Client: Which surface of the target, a DUF6966 domain-containing protein from the Telluria group, does this nanobody cover?

The target: MQENVQTVLLEMASLLRAYYDTDWGKAYEKLANYIVVSPDETARRILASYGGMGSINDVVLTSAGRPLIEENNRFDLLRSQLKRLCLNSLNGPSIS

The starting nanobody: QVQLVESGGGLVQAGGSLTLSCVASGRTSSIYNTGWFRQAPGKEREFVAAINVWLGITNYADSVKGRFTISRDDAKNTVYLQMNSLKPEETAVYYCAAQELVIIKGQYIYIYYWGQGTQVTVSS

Predicted starting complex, target first:
Amino acid sequence: MQENVQTVLLEMASLLRAYYDTDWGKAYEKLANYIVVSPDETARRILASYGGMGSINDVVLTSAGRPLIEENNRFDLLRSQLKRLCLNSLNGPSIS
Amino acid sequence: QVQLVESGGGLVQAGGSLTLSCVASGRTSSIYNTGWFRQAPGKEREFVAAINVWLGITNYADSVKGRFTISRDDAKNTVYLQMNSLKPEETAVYYCAAQELVIIKGQYIYIYYWGQGTQVTVSS
């Protein structure tokens, strides 16, 4: 479970660098480094990316100005999984 | 509570530049995201730019990319918006906004704090 968050962050970072925004990709790589040493604080910072001004929920992966189907489907699954994992981590052995 | 005070608005000719400042005070330690919205007469308030200090990223509305720059001075709790190549349609009241994230039992709430606004008028 713990390495699952890091693995998800790294895969999302790779997709962000390739098809969205290098700064977003770097931000998610840094989160992947910190989740191991400061899991609760890092989970809060991850969740901060899911709403408000400039959200990960606004991301659409593109190449040559066109949305990518398979990559966006994969990103949607990762984005949902990451949110769930972070909420579970901060709430202890609670629910979905 | 968090208080936000904007400054730097005024009258400028089209093509000109202005720098807006937003100073935050009060219980600011939980503020992770600070930015700017604007509202022209008869229009809805729209997002302009934000700086997220927890993620280390900046975000811009498409209409201002390349002309506006947001930055932060951590020591002064101040966020700046440098506006270059201003257009008459950017005449608006510009509002500073700041966000706090509260997480309680599987729920999370984004709390906004707003400044009073500063008028920017761009004449042709």

Consultant: It covers a helical surface and an adjoining glycine-rich loop carrying target Met53. All structures and binding outcomes here are computed predictions, not measurements. Numbering is sequential along each chain, and residues belong to the binder unless marked as the target's.

Client: The opening round is p.Tyr32Phe in CDR1, where tyrosine rests on target Ala48. What happens?

Consultant: It comes out ahead in the prediction and becomes the incumbent, the design that further mutations build on. Phenylalanine still covers target Ala48, so the hydroxyl seems dispensable.

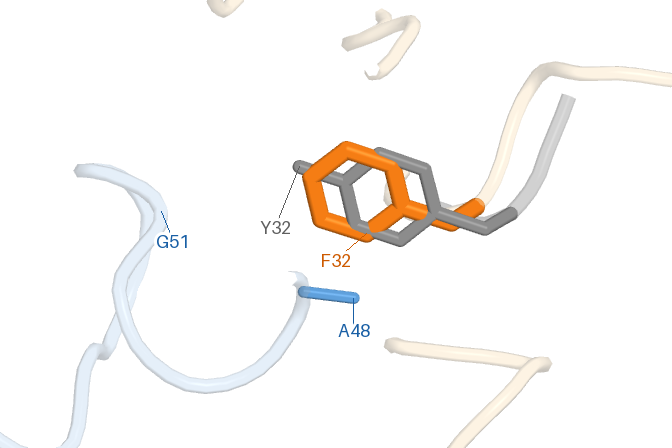
The p.Tyr32Phe site by target Ala48 and Gly51, with the old side chain gray, the new orange and target residues blue. Dashes in these pictures mark polar contacts in a single prediction; some don't hold up in repeat predictions, and the text doesn't count them.

Client: What about p.Ile57Lys with p.Asn59Thr in CDR2? Both old residues touch target Trp24, and Asn59 hydrogen-bonds to it and to the backbone of target Gly54.

Consultant: The pair falls behind the incumbent. Lys57 still meets target Trp24 and Thr59 target Gly54, but both hydrogen bonds vanish, which may explain the setback.

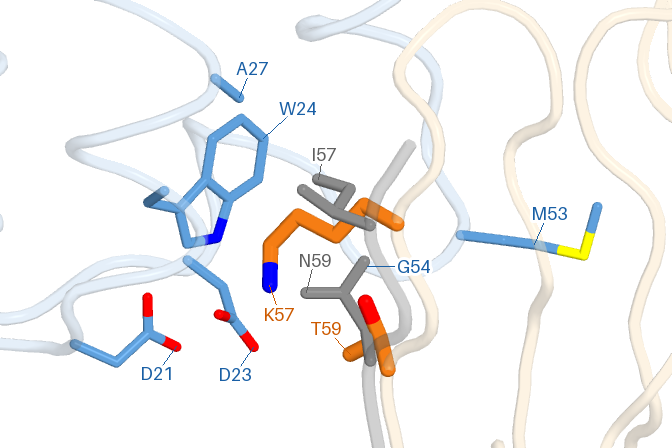
Mutations p.Asn59Thr and p.Ile57Lys with target Trp24 and Gly54.

Client: Phe32 contacts target Ala48, and Ile103 in CDR3 contacts target Arg44. How do p.Phe32Leu and p.Ile103Leu fare?

Consultant: They come out far behind. No reliable binding arrangement is predicted, so contacts cannot tell us which mutation is responsible.

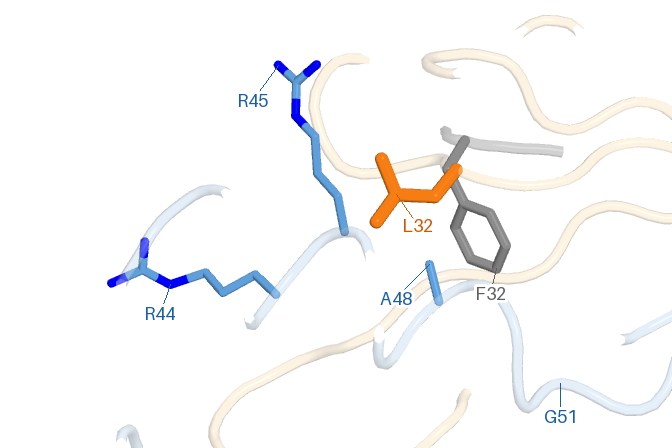
Mutation p.Phe32Leu with target Arg44, Ala48 and Gly51.

Client: And p.Gln99Glu with p.Ile103Val? Gln99, also in CDR3, lies against target Gly51 and Met53, and Ile103 against target Arg44.

Consultant: The prediction puts them ahead, and both carry forward. Glu99 hydrogen-bonds to the backbone of target Gly52. Val103 only grazes target Arg44, while Tyr108 moves its hydrogen bond from target Lys83 to that arginine. Either rearrangement could help.

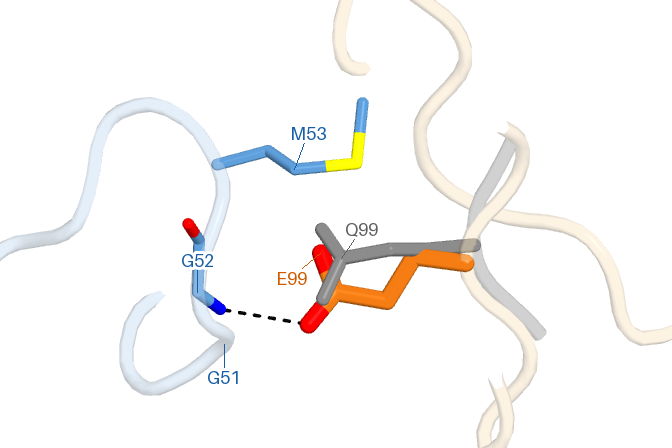
Mutation p.Gln99Glu beside target Gly51, Gly52 and Met53.

Client: What does p.Phe32Ile do, replacing the ring over target Ala48?

Consultant: It lands far behind. Isoleucine reaches that alanine, but neighbouring Asn33 loses its hydrogen bond to the backbone of target Met53. A flat ring may position CDR1 better than a branched chain.

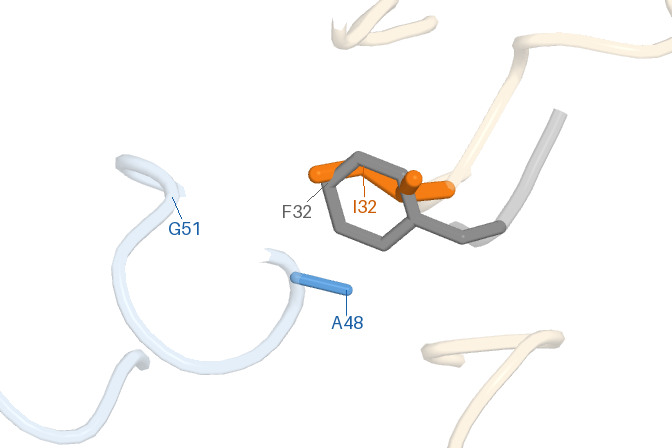
Mutation p.Phe32Ile near target Ala48 and Gly51.

Client: Suppose p.Phe32Tyr comes with p.Glu99His. Phe32 touches target Ala48, while Glu99 touches target Gly51 and bonds to target Gly52.

Consultant: That comes out well behind the incumbent. Tyr32 gains a hydrogen bond to the backbone of target Gly51, and His99 keeps the bond to target Gly52, though Tyr112 loses its own. These contacts hardly explain so large a drop.

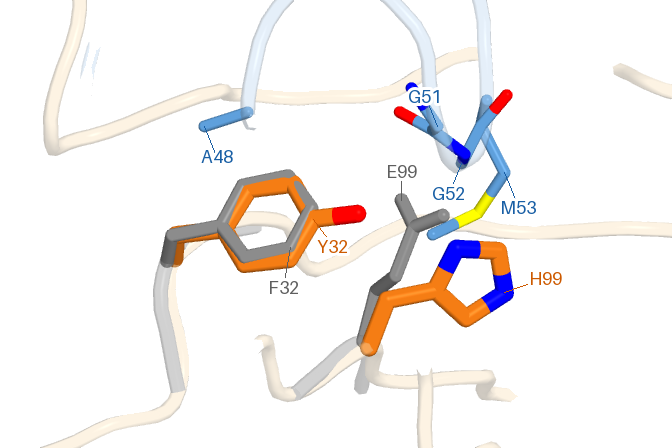
Mutations p.Glu99His and p.Phe32Tyr with target Ala48, Gly51 and Gly52.

Client: Asn33 hydrogen-bonds to the backbone of target Met53. What follows from p.Asn33Met?

Consultant: The design drops far behind in the prediction. Met33 leans on target Gly52, but its side chain cannot replace the amide's hydrogen bond, which probably anchors the target loop.

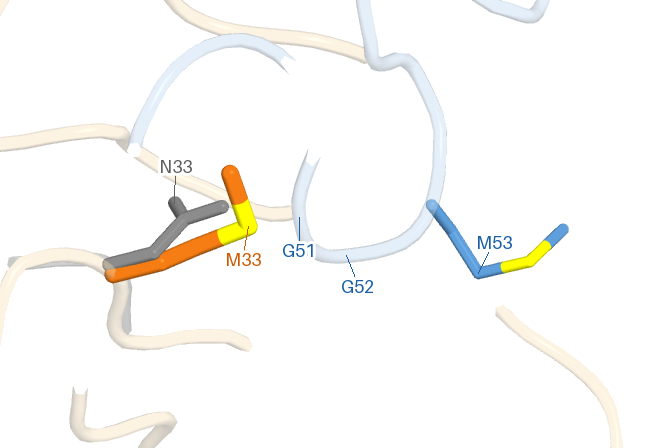
Mutation p.Asn33Met beside target Gly52 and Met53.

Client: How about p.Glu99Val with p.Tyr108Ala? Glu99 bonds to target Gly52, and Tyr108 bonds to target Arg44 while touching target Leu47 and Leu90.

Consultant: This pair comes out ahead and joins the incumbent. Val99 sits against target Gly52, and Ala108 just brushes target Leu87. Several hydrogen bonds go, but Phe32 now reaches target Gly51, Ile57 target Ala27, and Leu101 target Leu47. Smaller side chains may let the binder settle better, though neither mutation earns separate credit.

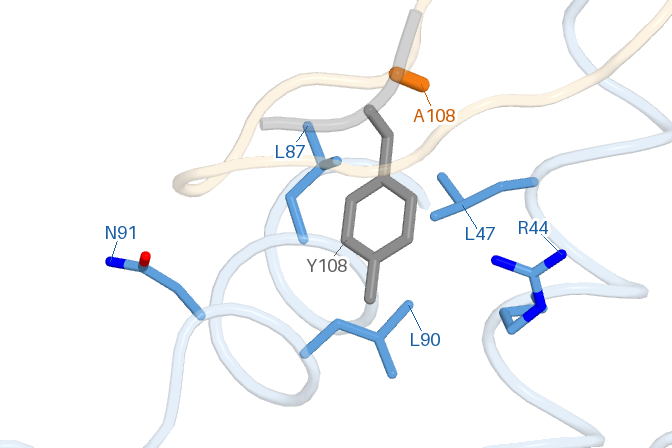
Mutation p.Tyr108Ala among target Arg44, Leu47, Leu87 and Leu90.

Client: Asn59 now only skims target Met53 and Gly54, and Val99 meets target Gly52. What of p.Asn59Gln with p.Val99Ser?

Consultant: They come out behind. Gln59 contacts target Gly54, while Ser99 scarcely reaches the loop. Losing valine's nonpolar contact may be the cost.

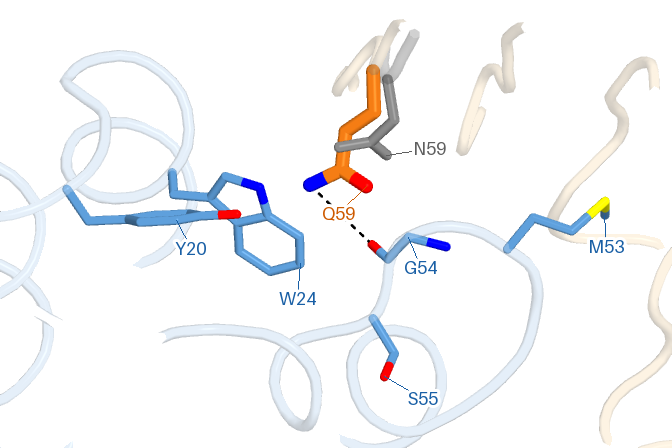
Mutation p.Asn59Gln with target Trp24, Met53 and Gly54.

Client: Take p.Ala50Ile with p.Tyr112Met. Ala50 in CDR2 touches target Met53, which Tyr112 in CDR3 only grazes.

Consultant: The prediction places this behind. Both new residues contact target Met53, but framework Phe47 loses it, suggesting that added bulk crowds the pocket around that methionine.

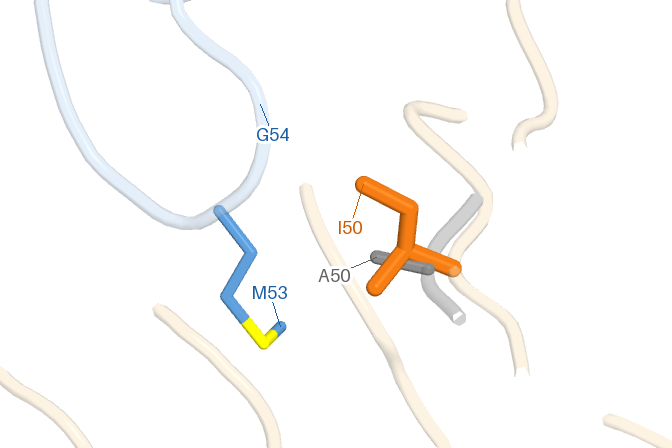
Mutation p.Ala50Ile near target Met53 and Gly54.

Client: And p.Phe32Leu with p.Leu55Ile? Phe32 spans target Ala48 and Gly51, and Leu55 in CDR2 nestles among target Trp24, Leu31 and Ser49.

Consultant: They trail the incumbent. Leu32 loses target Gly51 and Ile55 loses target Leu31, so shape seems to matter as well as hydrophobicity.

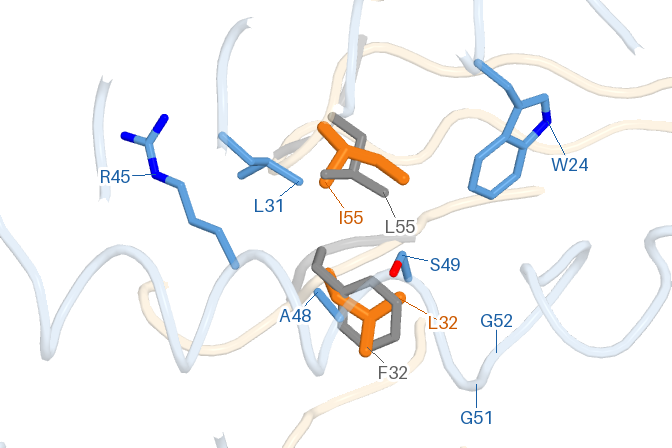
Mutations p.Leu55Ile and p.Phe32Leu with target Trp24, Leu31 and Ala48.

Client: What about p.Asn59Val with p.Tyr110Gly? Asn59 skims the target loop. Tyr110 in CDR3 covers target Tyr50 and Gly51 and hydrogen-bonds to the backbone of target Leu47.

Consultant: This round comes out behind. Val59 touches target Gly54, but Gly110 holds no lasting contact. The missing ring is a plausible cause.

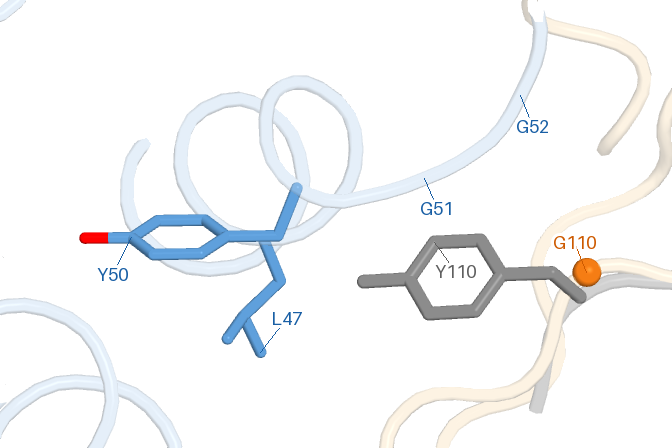
Mutation p.Tyr110Gly beside target Leu47, Tyr50 and Gly51.

Client: Suppose p.Tyr110Leu replaces that same ring, alongside p.Gly35Asp in CDR1, where glycine lightly touches target Met53.

Consultant: The pair falls far behind. Leu110 keeps only target Gly51, Asp35 finds no stable partner on the target, and Asn33 and Phe37 lose target Met53. A charge beside that nonpolar pocket is probably costly, though its effect isn't isolated.

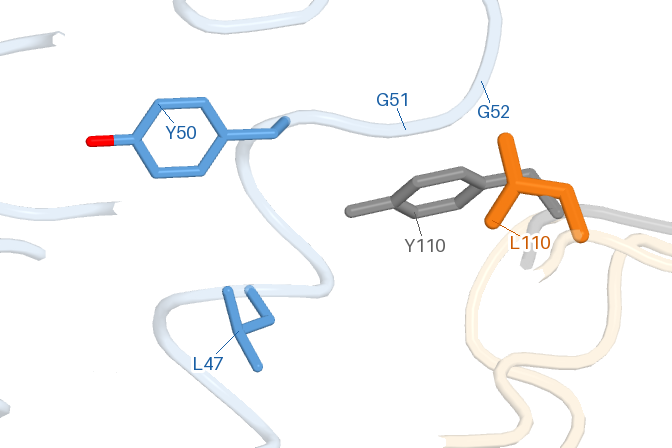
Mutation p.Tyr110Leu with target Leu47, Tyr50 and Gly51.

Client: How does p.Tyr110Val fare alone, given the tyrosine's contacts with target Leu47, Tyr50 and Gly51?

Consultant: It comes out behind in the prediction. Valine retains only target Gly51 and is presumably too short to span the patch.

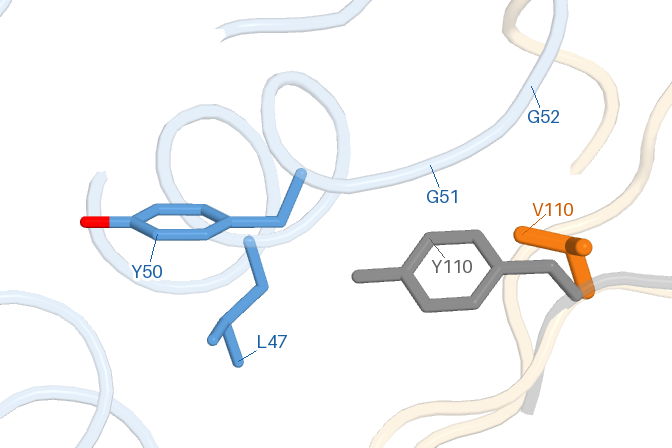
Mutation p.Tyr110Val near target Leu47, Tyr50 and Gly51.

Client: Ile57 rests on target Trp24 and Ala27. What does p.Ile57Val do?

Consultant: It comes out about level, so the incumbent stays. Valine keeps target Trp24, and the lost contact with target Ala27 appears to matter little.

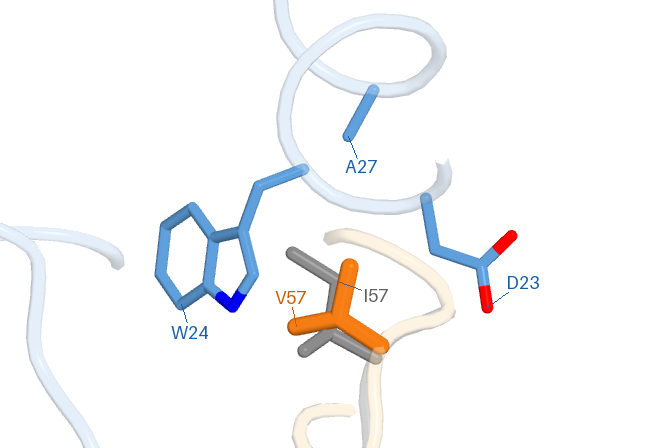
Mutation p.Ile57Val beside target Trp24 and Ala27.

Client: And p.Phe32Leu by itself, where the ring covers target Ala48 and Gly51?

Consultant: It ends up far behind. Leucine keeps only target Ala48, Asn52 loses its hydrogen bond to that residue's backbone, and Leu55 loses target Trp24. The ring likely supports the surrounding interface. Why the drop is milder alongside p.Leu55Ile is unclear.

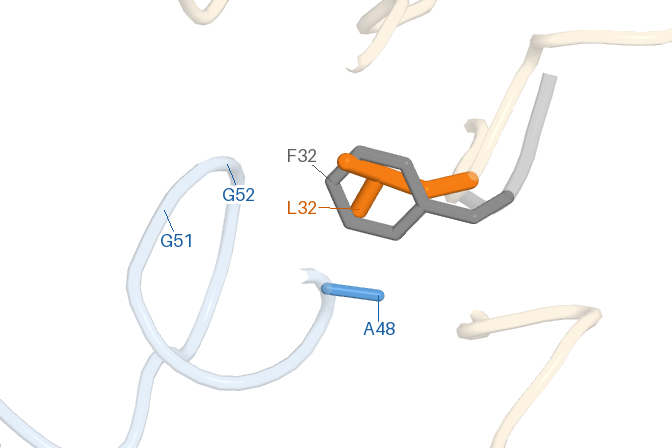
Mutation p.Phe32Leu with target Ala48, Gly51 and Gly52.

Client: What about p.Tyr110Phe, removing the hydroxyl from the residue that bonds to target Leu47?

Consultant: The prediction is roughly level, and Tyr110 stays. Phenylalanine loses the bond but still covers target Tyr50 and Gly51, suggesting that the ring does most of the work.

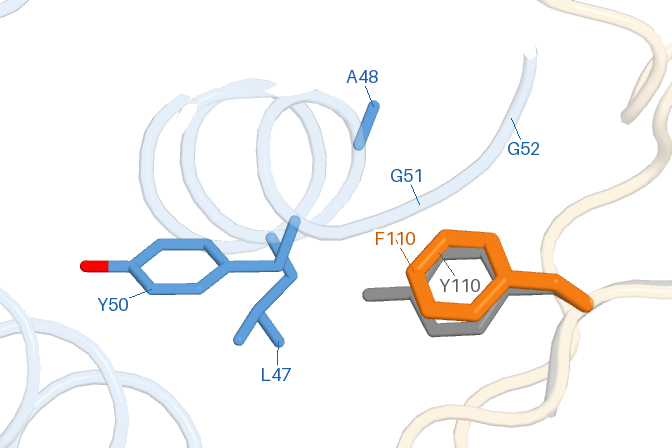
Mutation p.Tyr110Phe beside target Leu47, Tyr50 and Gly51.

Client: Thr34 in CDR1 and Tyr112 both just brush target Met53. How do p.Thr34Leu and p.Tyr112Met fare?

Consultant: They run about even with the incumbent and are not kept. Leu34 remains marginal, while Met112 contacts target Met53. Its apparent tolerance here points toward p.Ala50Ile as the liability in the earlier pairing.

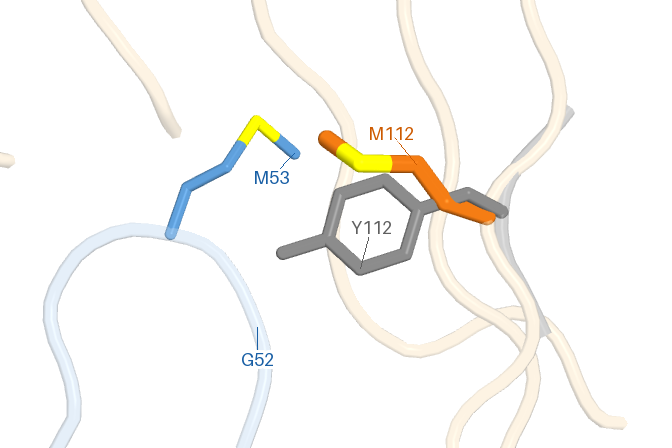
Mutation p.Tyr112Met near target Gly52 and Met53.

Client: And p.Leu55Asp with p.Tyr112Val? Leu55 touches target Trp24, Leu31 and Ser49, while Tyr112 skims the target loop.

Consultant: They come out far behind. Neither new residue keeps a persistent target contact. Placing a carboxylate at a largely hydrophobic patch is the likelier cause, although the two mutations aren't separated.

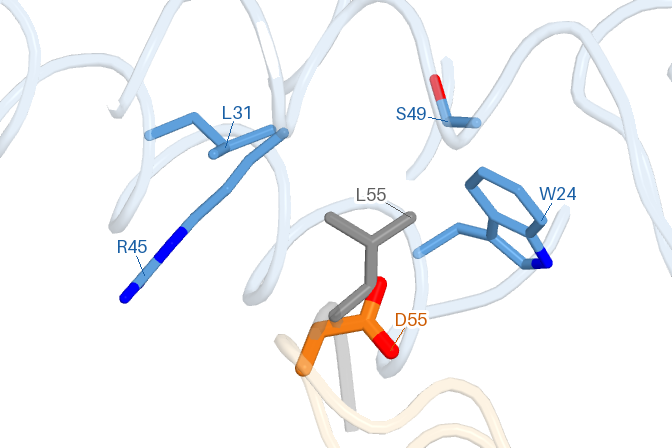
Mutation p.Leu55Asp among target Trp24, Leu31 and Ser49.

Client: Which design is best overall?

Consultant: The incumbent from round eight, carrying p.Tyr32Phe, p.Gln99Val, p.Ile103Val and p.Tyr108Ala. It comes out far ahead of the start in the prediction, with a confidently modelled interface.

Its sequence: QVQLVESGGGLVQAGGSLTLSCVASGRTSSIFNTGWFRQAPGKEREFVAAINVWLGITNYADSVKGRFTISRDDAKNTVYLQMNSLKPEETAVYYCAAVELVVIKGQAIYIYYWGQGTQVTVSS

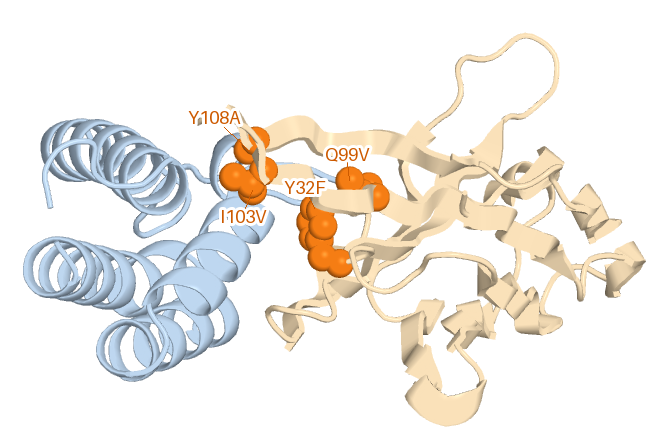
The final complex, with the target pale blue, the binder pale orange and side chains that differ from the start as orange spheres.

Client: So what does this target want from a binder?

Consultant: The predictions favor flat rings beside target Gly51, where the absent side chain leaves backbone accessible: phenylalanine at binder position 32, and tyrosine or phenylalanine at 110. Around target Met53, they favor the Asn33 hydrogen bond and an uncharged pocket of Phe37, Phe47, Ala50 and Ala97, with Gly35 left small.

Along the helices, they favor hydrophobic cover, with Leu55 and either isoleucine or valine at 57 over target Trp24. Trp54 and Leu101 lie against target Arg44 and Ala48, though neither is varied. Val99 and Ala108 are favored as a pair, even at the expense of hydrogen bonds.

The predictions argue against replacing either ring with an aliphatic side chain or giving up the Asn33 amide. Less certainly, since the evidence comes from paired mutations, they also disfavor bulk at binder position 50 and negative charge at 35 or 55.